Mutating a nanobody against an archaeal anticodon-binding domain protein

The target is an aminoacyl-tRNA synthetase class I anticodon-binding domain-containing protein from Candidatus Bathyarchaeota archaeon.

Target sequence: MKAVTLTPQEAEAVKALMDALRAAEGEDEFQSAVFDVARAAGMRPGKLFRVLYQILLGRPQGPRFGPYVVAMGKESVIRELEKTVSGR

Starting nanobody, numbered sequentially along the chain: QVQLVESGGGLVQAGGSLRLSCGASGTIGIILIMGWYRQASGKQRELVASIFLSGLTKYADSVKGRFTISRDNAKNTVYLQMNSLKPEDTAVYYCKASGSLPLTDSDYWGQGTQVTVSS

All structures and binding changes here are computed from predicted interfaces, not measured.

The first candidate mutates the nanobody's serine 54 to leucine and leucine 103 to alanine. Ser54, in CDR2, hydrogen bonds to the target's Ser32 and Asp36. Leu103, in CDR3, lies against the target's Glu12, Lys15 and Ala16. The pair is predicted to boost binding, and both mutations are carried forward. Leu54 trades the side-chain hydrogen bonds for packing against the target's Phe35, Asp36 and Arg39, keeping a backbone bond to Asp36. Ala103 still reaches Lys15 and Ala16 and keeps a backbone bond to Glu12. Better nonpolar packing at 54 may be the reason, though this comparison cannot divide the credit.

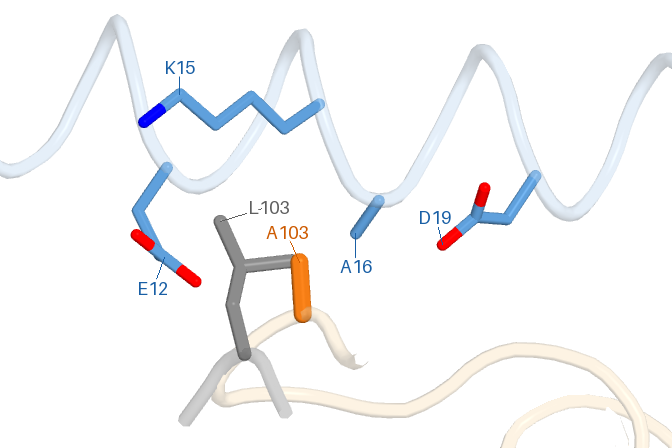
Leucine 103 to alanine, with the old side chain gray, the new one orange, and the target's Glu12, Lys15, Ala16 and Asp19 blue. Dashes in these pictures mark polar contacts in a single prediction; the text counts only contacts that most of the models share.

Next come leucine 101 to isoleucine and alanine 103 to serine, both in CDR3. Leu101 rests on the target's Ala16, Ala40 and Ala41, and Ala103 on Lys15 and Ala16. The combination is predicted to be neutral and is not kept. Ile101 adds contact with the target's Val37, while Ser103 leaves Ala16 and hydrogen bonds to Asp19. Each mutation may matter little, or their effects may cancel.

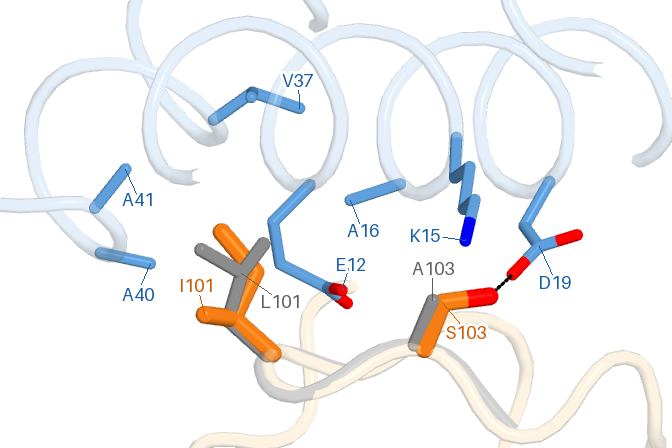
Leucine 101 to isoleucine and alanine 103 to serine, with the target's Glu12, Lys15, Ala16, Asp19, Val37, Ala40 and Ala41.

Another candidate pairs leucine 54 to glutamine with leucine 101 to phenylalanine. The former leucine covers the target's Phe35, Asp36 and Arg39, and the latter Ala16, Ala40 and Ala41. Computed binding goes down. Gln54 loses Phe35, and Phe101 touches Glu12 in place of Ala16. A polar amide may be a poor partner for Phe35, and a ring may be too bulky at 101, but either mutation could be responsible.

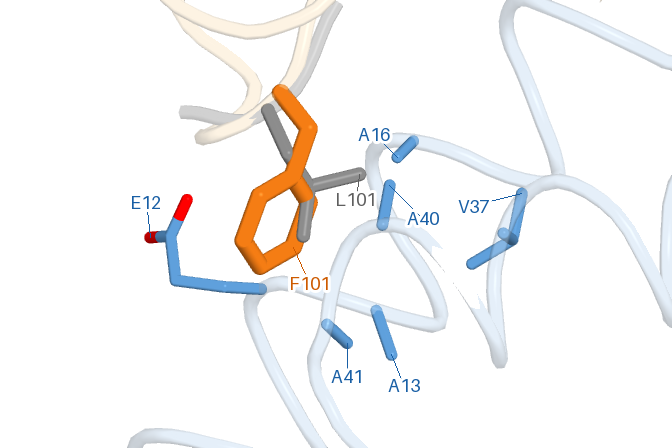
Leucine 101 to phenylalanine, with the target's Glu12, Ala13, Ala16, Val37, Ala40 and Ala41.

Leucine 101 to aspartate puts a negative charge where the nanobody meets the target's Ala16, Ala40 and Ala41. This is predicted to be strongly deleterious, and no reliable bound arrangement emerges. Alanines offer a carboxylate nothing to replace the water it sheds, and the target's nearby Glu12 may repel it.

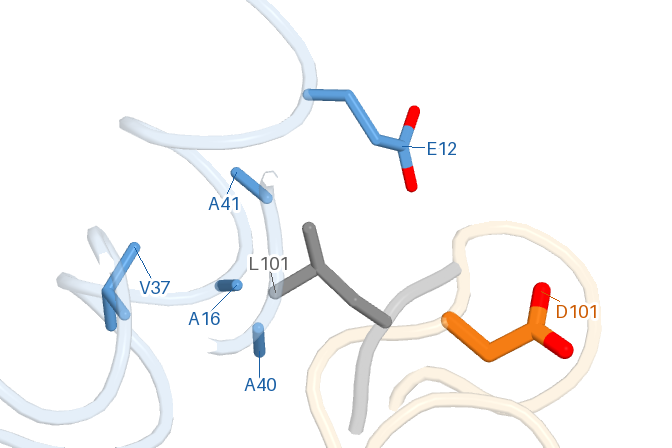
Leucine 101 to aspartate, laid onto the earlier design's pose, with the target's Glu12, Ala16, Val37, Ala40 and Ala41.

Glycine 99 to lysine adds a long, positive side chain at a CDR3 position that only grazes the target's Asp19. Computed binding falls sharply, and the nanobody cannot be placed with confidence. A nearby opposite charge is no guarantee of a salt bridge. There may be too little room, or the loop may need backbone angles that suit glycine.

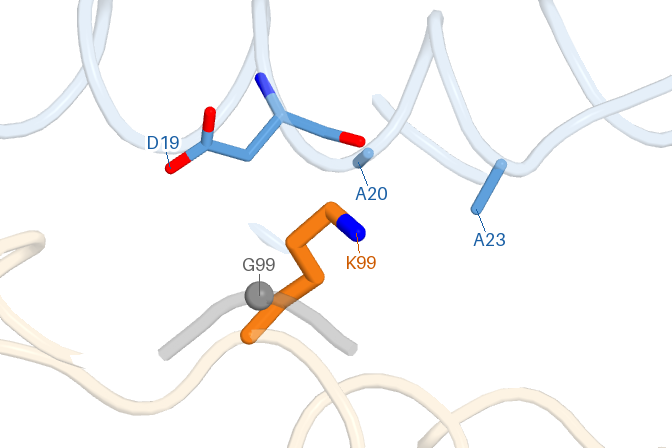
Glycine 99 to lysine, with the target's Asp19, Ala20 and Ala23.

In CDR2, phenylalanine 52 to tyrosine is combined with leucine 56 to arginine. Phe52 sits against the target's Glu29, Ala33 and Asp36, and Leu56 against Glu29. The candidate underperforms badly in silico, leaving no trustworthy complex to inspect. Both mutations add polar groups that could be costly to bury, but their effects cannot be separated.

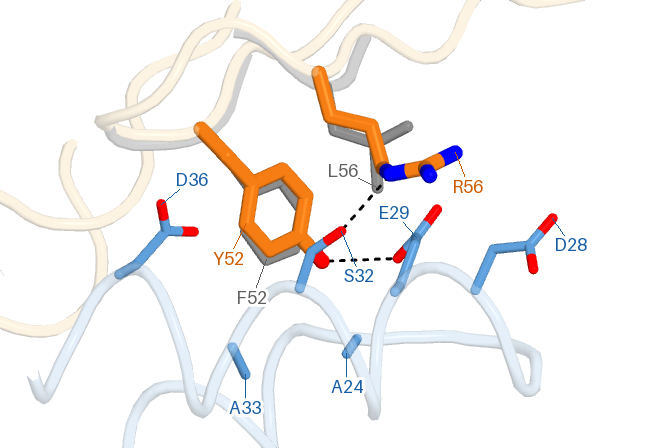
Phenylalanine 52 to tyrosine and leucine 56 to arginine, with the target's Ala24, Asp28, Glu29, Ser32, Ala33 and Asp36.

Leucine 54 to serine restores the starting residue in place of the side chain lying along the target's Phe35, Asp36 and Arg39. The predicted effect is negative. Ser54 regains its hydrogen bond to Ser32 but gives up that packing, and the nanobody's Leu32 and Phe52 lose contact with the target's Asp36. This candidate isolates position 54 and shows that leucine is favored over serine, probably because covering the helix surface is worth more than an exposed hydrogen bond.

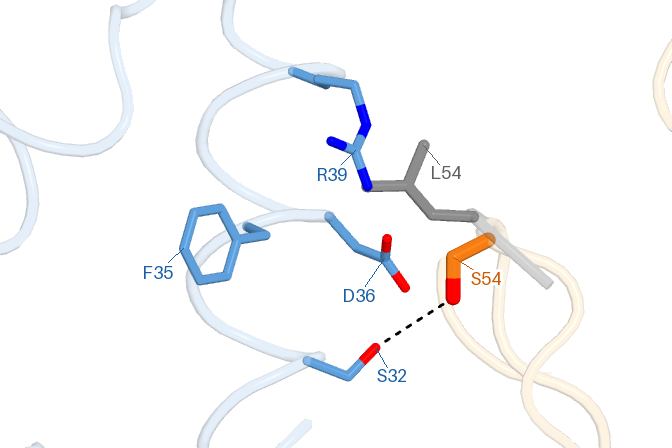
Leucine 54 to serine, with the target's Ser32, Phe35, Asp36 and Arg39.

Leucine 56 to lysine replaces a side chain resting on the target's Glu29. The mutation is predicted to diminish binding. Lys56 forms no salt bridge and merely brushes the target's Asp28 and Ser32. It seems to surrender leucine's fit against Glu29 without gaining anything from its charge.

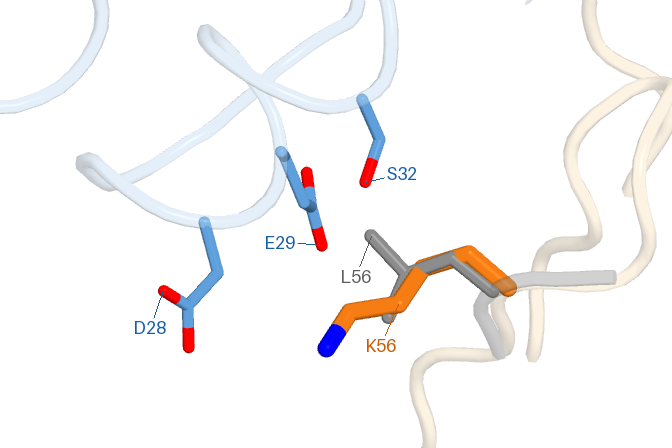
Leucine 56 to lysine, with the target's Asp28, Glu29 and Ser32.

Proline 102 to threonine alters a CDR3 residue in only faint contact with the target's Glu12. Computed binding drops steeply, and the position of the nanobody becomes uncertain. So light a contact does not explain the loss. Proline restricts the backbone, and it may hold its neighbors at 101 and 103 in place.

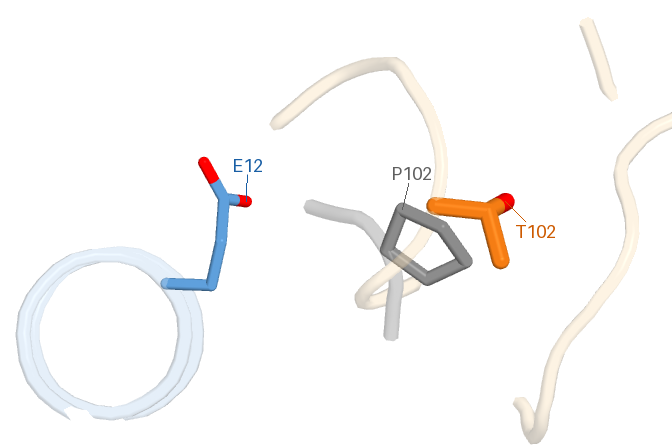
Proline 102 to threonine, with the target's Glu12.

Leucine 56 to glutamine offers an uncharged, polar side chain at the contact with the target's Glu29. The predicted effect is strongly negative. Gln56 still lies against Glu29 and even hydrogen bonds to Ser32, but the nanobody's Leu32 loses the target's Asp36, and Phe52 loses Ala33. The new bond may come at the cost of neighboring packing, though the contacts do not fully account for so large a drop.

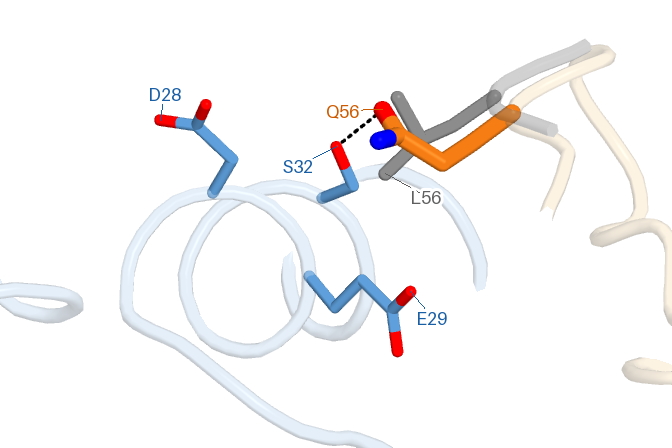
Leucine 56 to glutamine, with the target's Asp28, Glu29 and Ser32.

Alanine 103 to glycine removes the methyl group touching the target's Lys15 and Ala16. This is predicted to diminish binding greatly. The backbone hydrogen bond to Glu12 survives, but the packing disappears. Even a small side chain appears valuable here, and glycine may also loosen the loop.

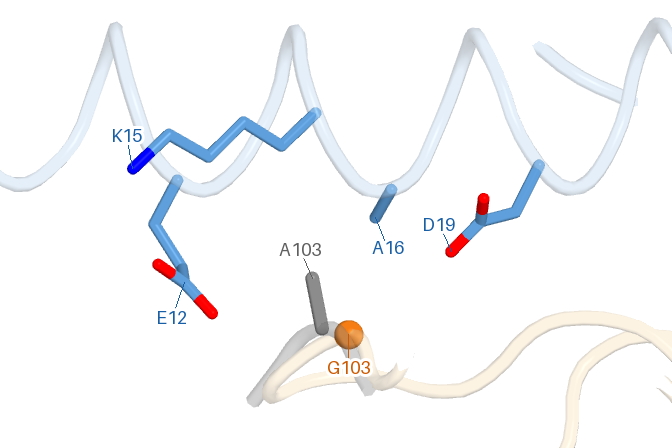
Alanine 103 to glycine, with the target's Glu12, Lys15, Ala16 and Asp19.

Serine 98 to leucine enlarges a CDR3 residue that scarcely reaches the target's Ala23. The candidate falls far behind the best design so far in silico, with no dependable binding mode. Leucine may crowd the target's helix or disturb the loop, although the contacts cannot settle the cause.

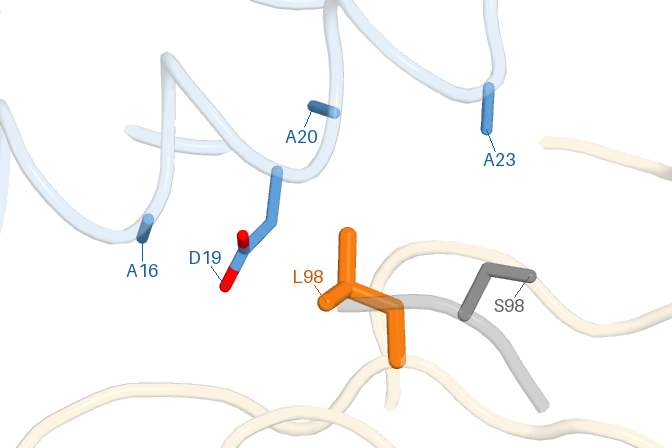
Serine 98 to leucine, with the target's Ala16, Asp19, Ala20 and Ala23.

Leucine 101 to valine shortens the side chain lying on the target's Ala16, Ala40 and Ala41. Computed binding goes up substantially, and valine joins the best design so far. Val101 keeps Ala40 and Ala41 and no longer reaches Ala16, so added contact is not the explanation. A compact nonpolar residue may seat more comfortably on this surface, or branching near the backbone may steady the loop. Isoleucine shares that branching but is larger, and was tested only alongside another mutation.

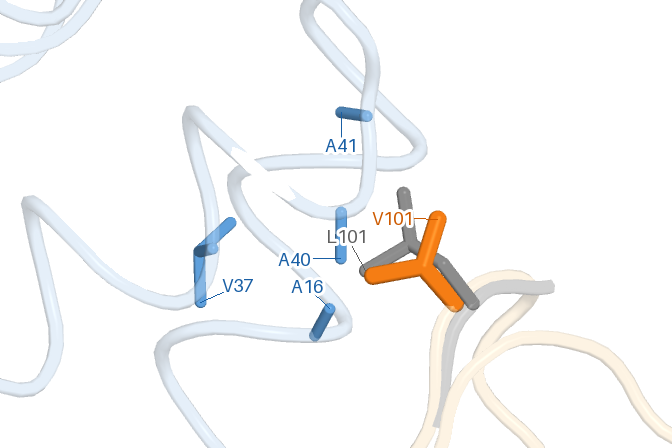
Leucine 101 to valine, with the target's Ala16, Val37, Ala40 and Ala41.

Phenylalanine 52 to tryptophan widens a ring that now touches the target's Ala24, Glu29, Ala33 and Asp36. The mutation is predicted to be beneficial and is carried forward. Trp52 retains those contacts, extends to Ala20 and hydrogen bonds to Glu29, although the nanobody's Leu32 loses the target's Ala16. The indole probably suits this site because it covers more of the alanine-rich surface while offering an NH to the glutamate.

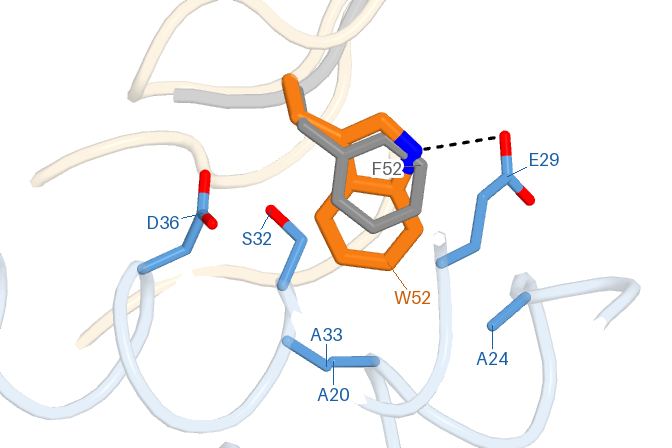
Phenylalanine 52 to tryptophan, with the target's Ala20, Ala24, Glu29, Ser32, Ala33 and Asp36.

Leucine 56 to phenylalanine changes a residue that by now contacts both Asp28 and Glu29 of the target. The candidate underperforms the best design so far in silico. Phe56 touches the same residues, but the hydrogen bond from the nanobody's Trp52 to Glu29 is lost. The ring may nudge the glutamate out of position. Together with the lysine and glutamine results, this suggests that both leucine's shape and its nonpolar character matter.

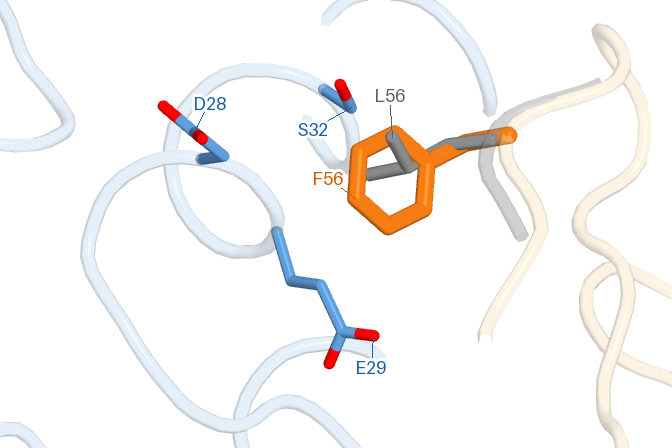
Leucine 56 to phenylalanine, with the target's Asp28, Glu29 and Ser32.

Glycine 99 to leucine places a nonpolar side chain where the nanobody barely meets the target's Asp19. A large loss of binding is predicted. Leu99 does pack against Asp19 and Ala20, but the nanobody's Ala103 loses its backbone bond to Glu12 and its contacts with Lys15 and Ala16. Since lysine also fares poorly, bulk at 99 probably displaces or reshapes CDR3, whatever its chemistry.

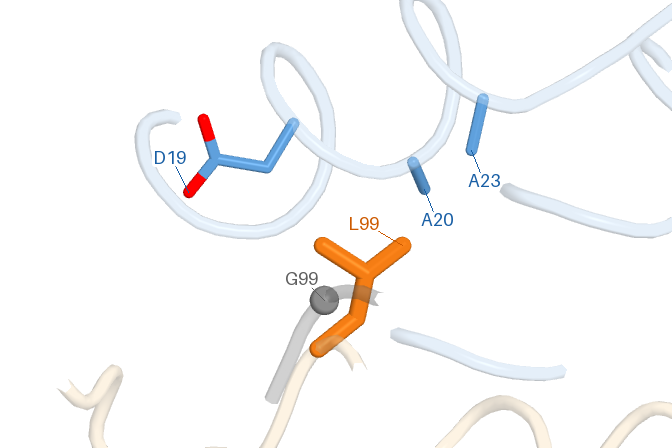
Glycine 99 to leucine, with the target's Asp19, Ala20 and Ala23.

The best design overall carries phenylalanine 52 to tryptophan, serine 54 to leucine, leucine 101 to valine and leucine 103 to alanine. It is predicted to bind far better than the starting nanobody, with a confidently modelled interface.

Final sequence: QVQLVESGGGLVQAGGSLRLSCGASGTIGIILIMGWYRQASGKQRELVASIWLLGLTKYADSVKGRFTISRDNAKNTVYLQMNSLKPEDTAVYYCKASGSVPATDSDYWGQGTQVTVSS

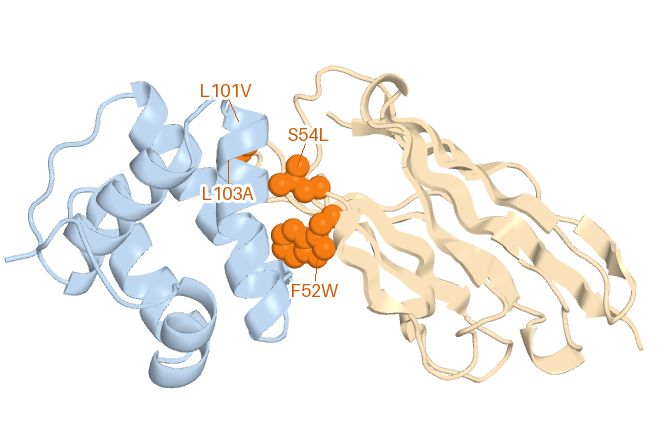
The whole final complex, with the target pale blue, the nanobody pale orange and the side chains that differ from the start as orange spheres.

The predictions favor close, mostly nonpolar packing on this target's largely helical site, despite its many acidic residues. In CDR2, they favor tryptophan at 52 to span the target's alanines and hydrogen bond to Glu29, leucine at 54 against Phe35, Asp36 and Arg39, and leucine at 56 against Asp28 and Glu29. In CDR3, they favor a compact valine at 101 on Ala40 and Ala41, and a side chain at 103, with alanine sufficient to reach Lys15 and Ala16.

Several unmutated nanobody residues complete the modelled interface. Ile30 and Leu32 pack against the target's Ala40 and Val37 respectively, Lys58 forms a salt bridge with Glu29, and the backbones of Leu53 and Asp105 hydrogen bond to Asp36 and Asp19 respectively.

The predictions argue for keeping the nanobody's Ser98, Gly99 and Pro102, which appear important despite their light contacts. They disfavor bulk at 98 or 99, a negative charge at 101, glycine at 103, serine at 54, and a charged, polar or aromatic replacement for the leucine at 56.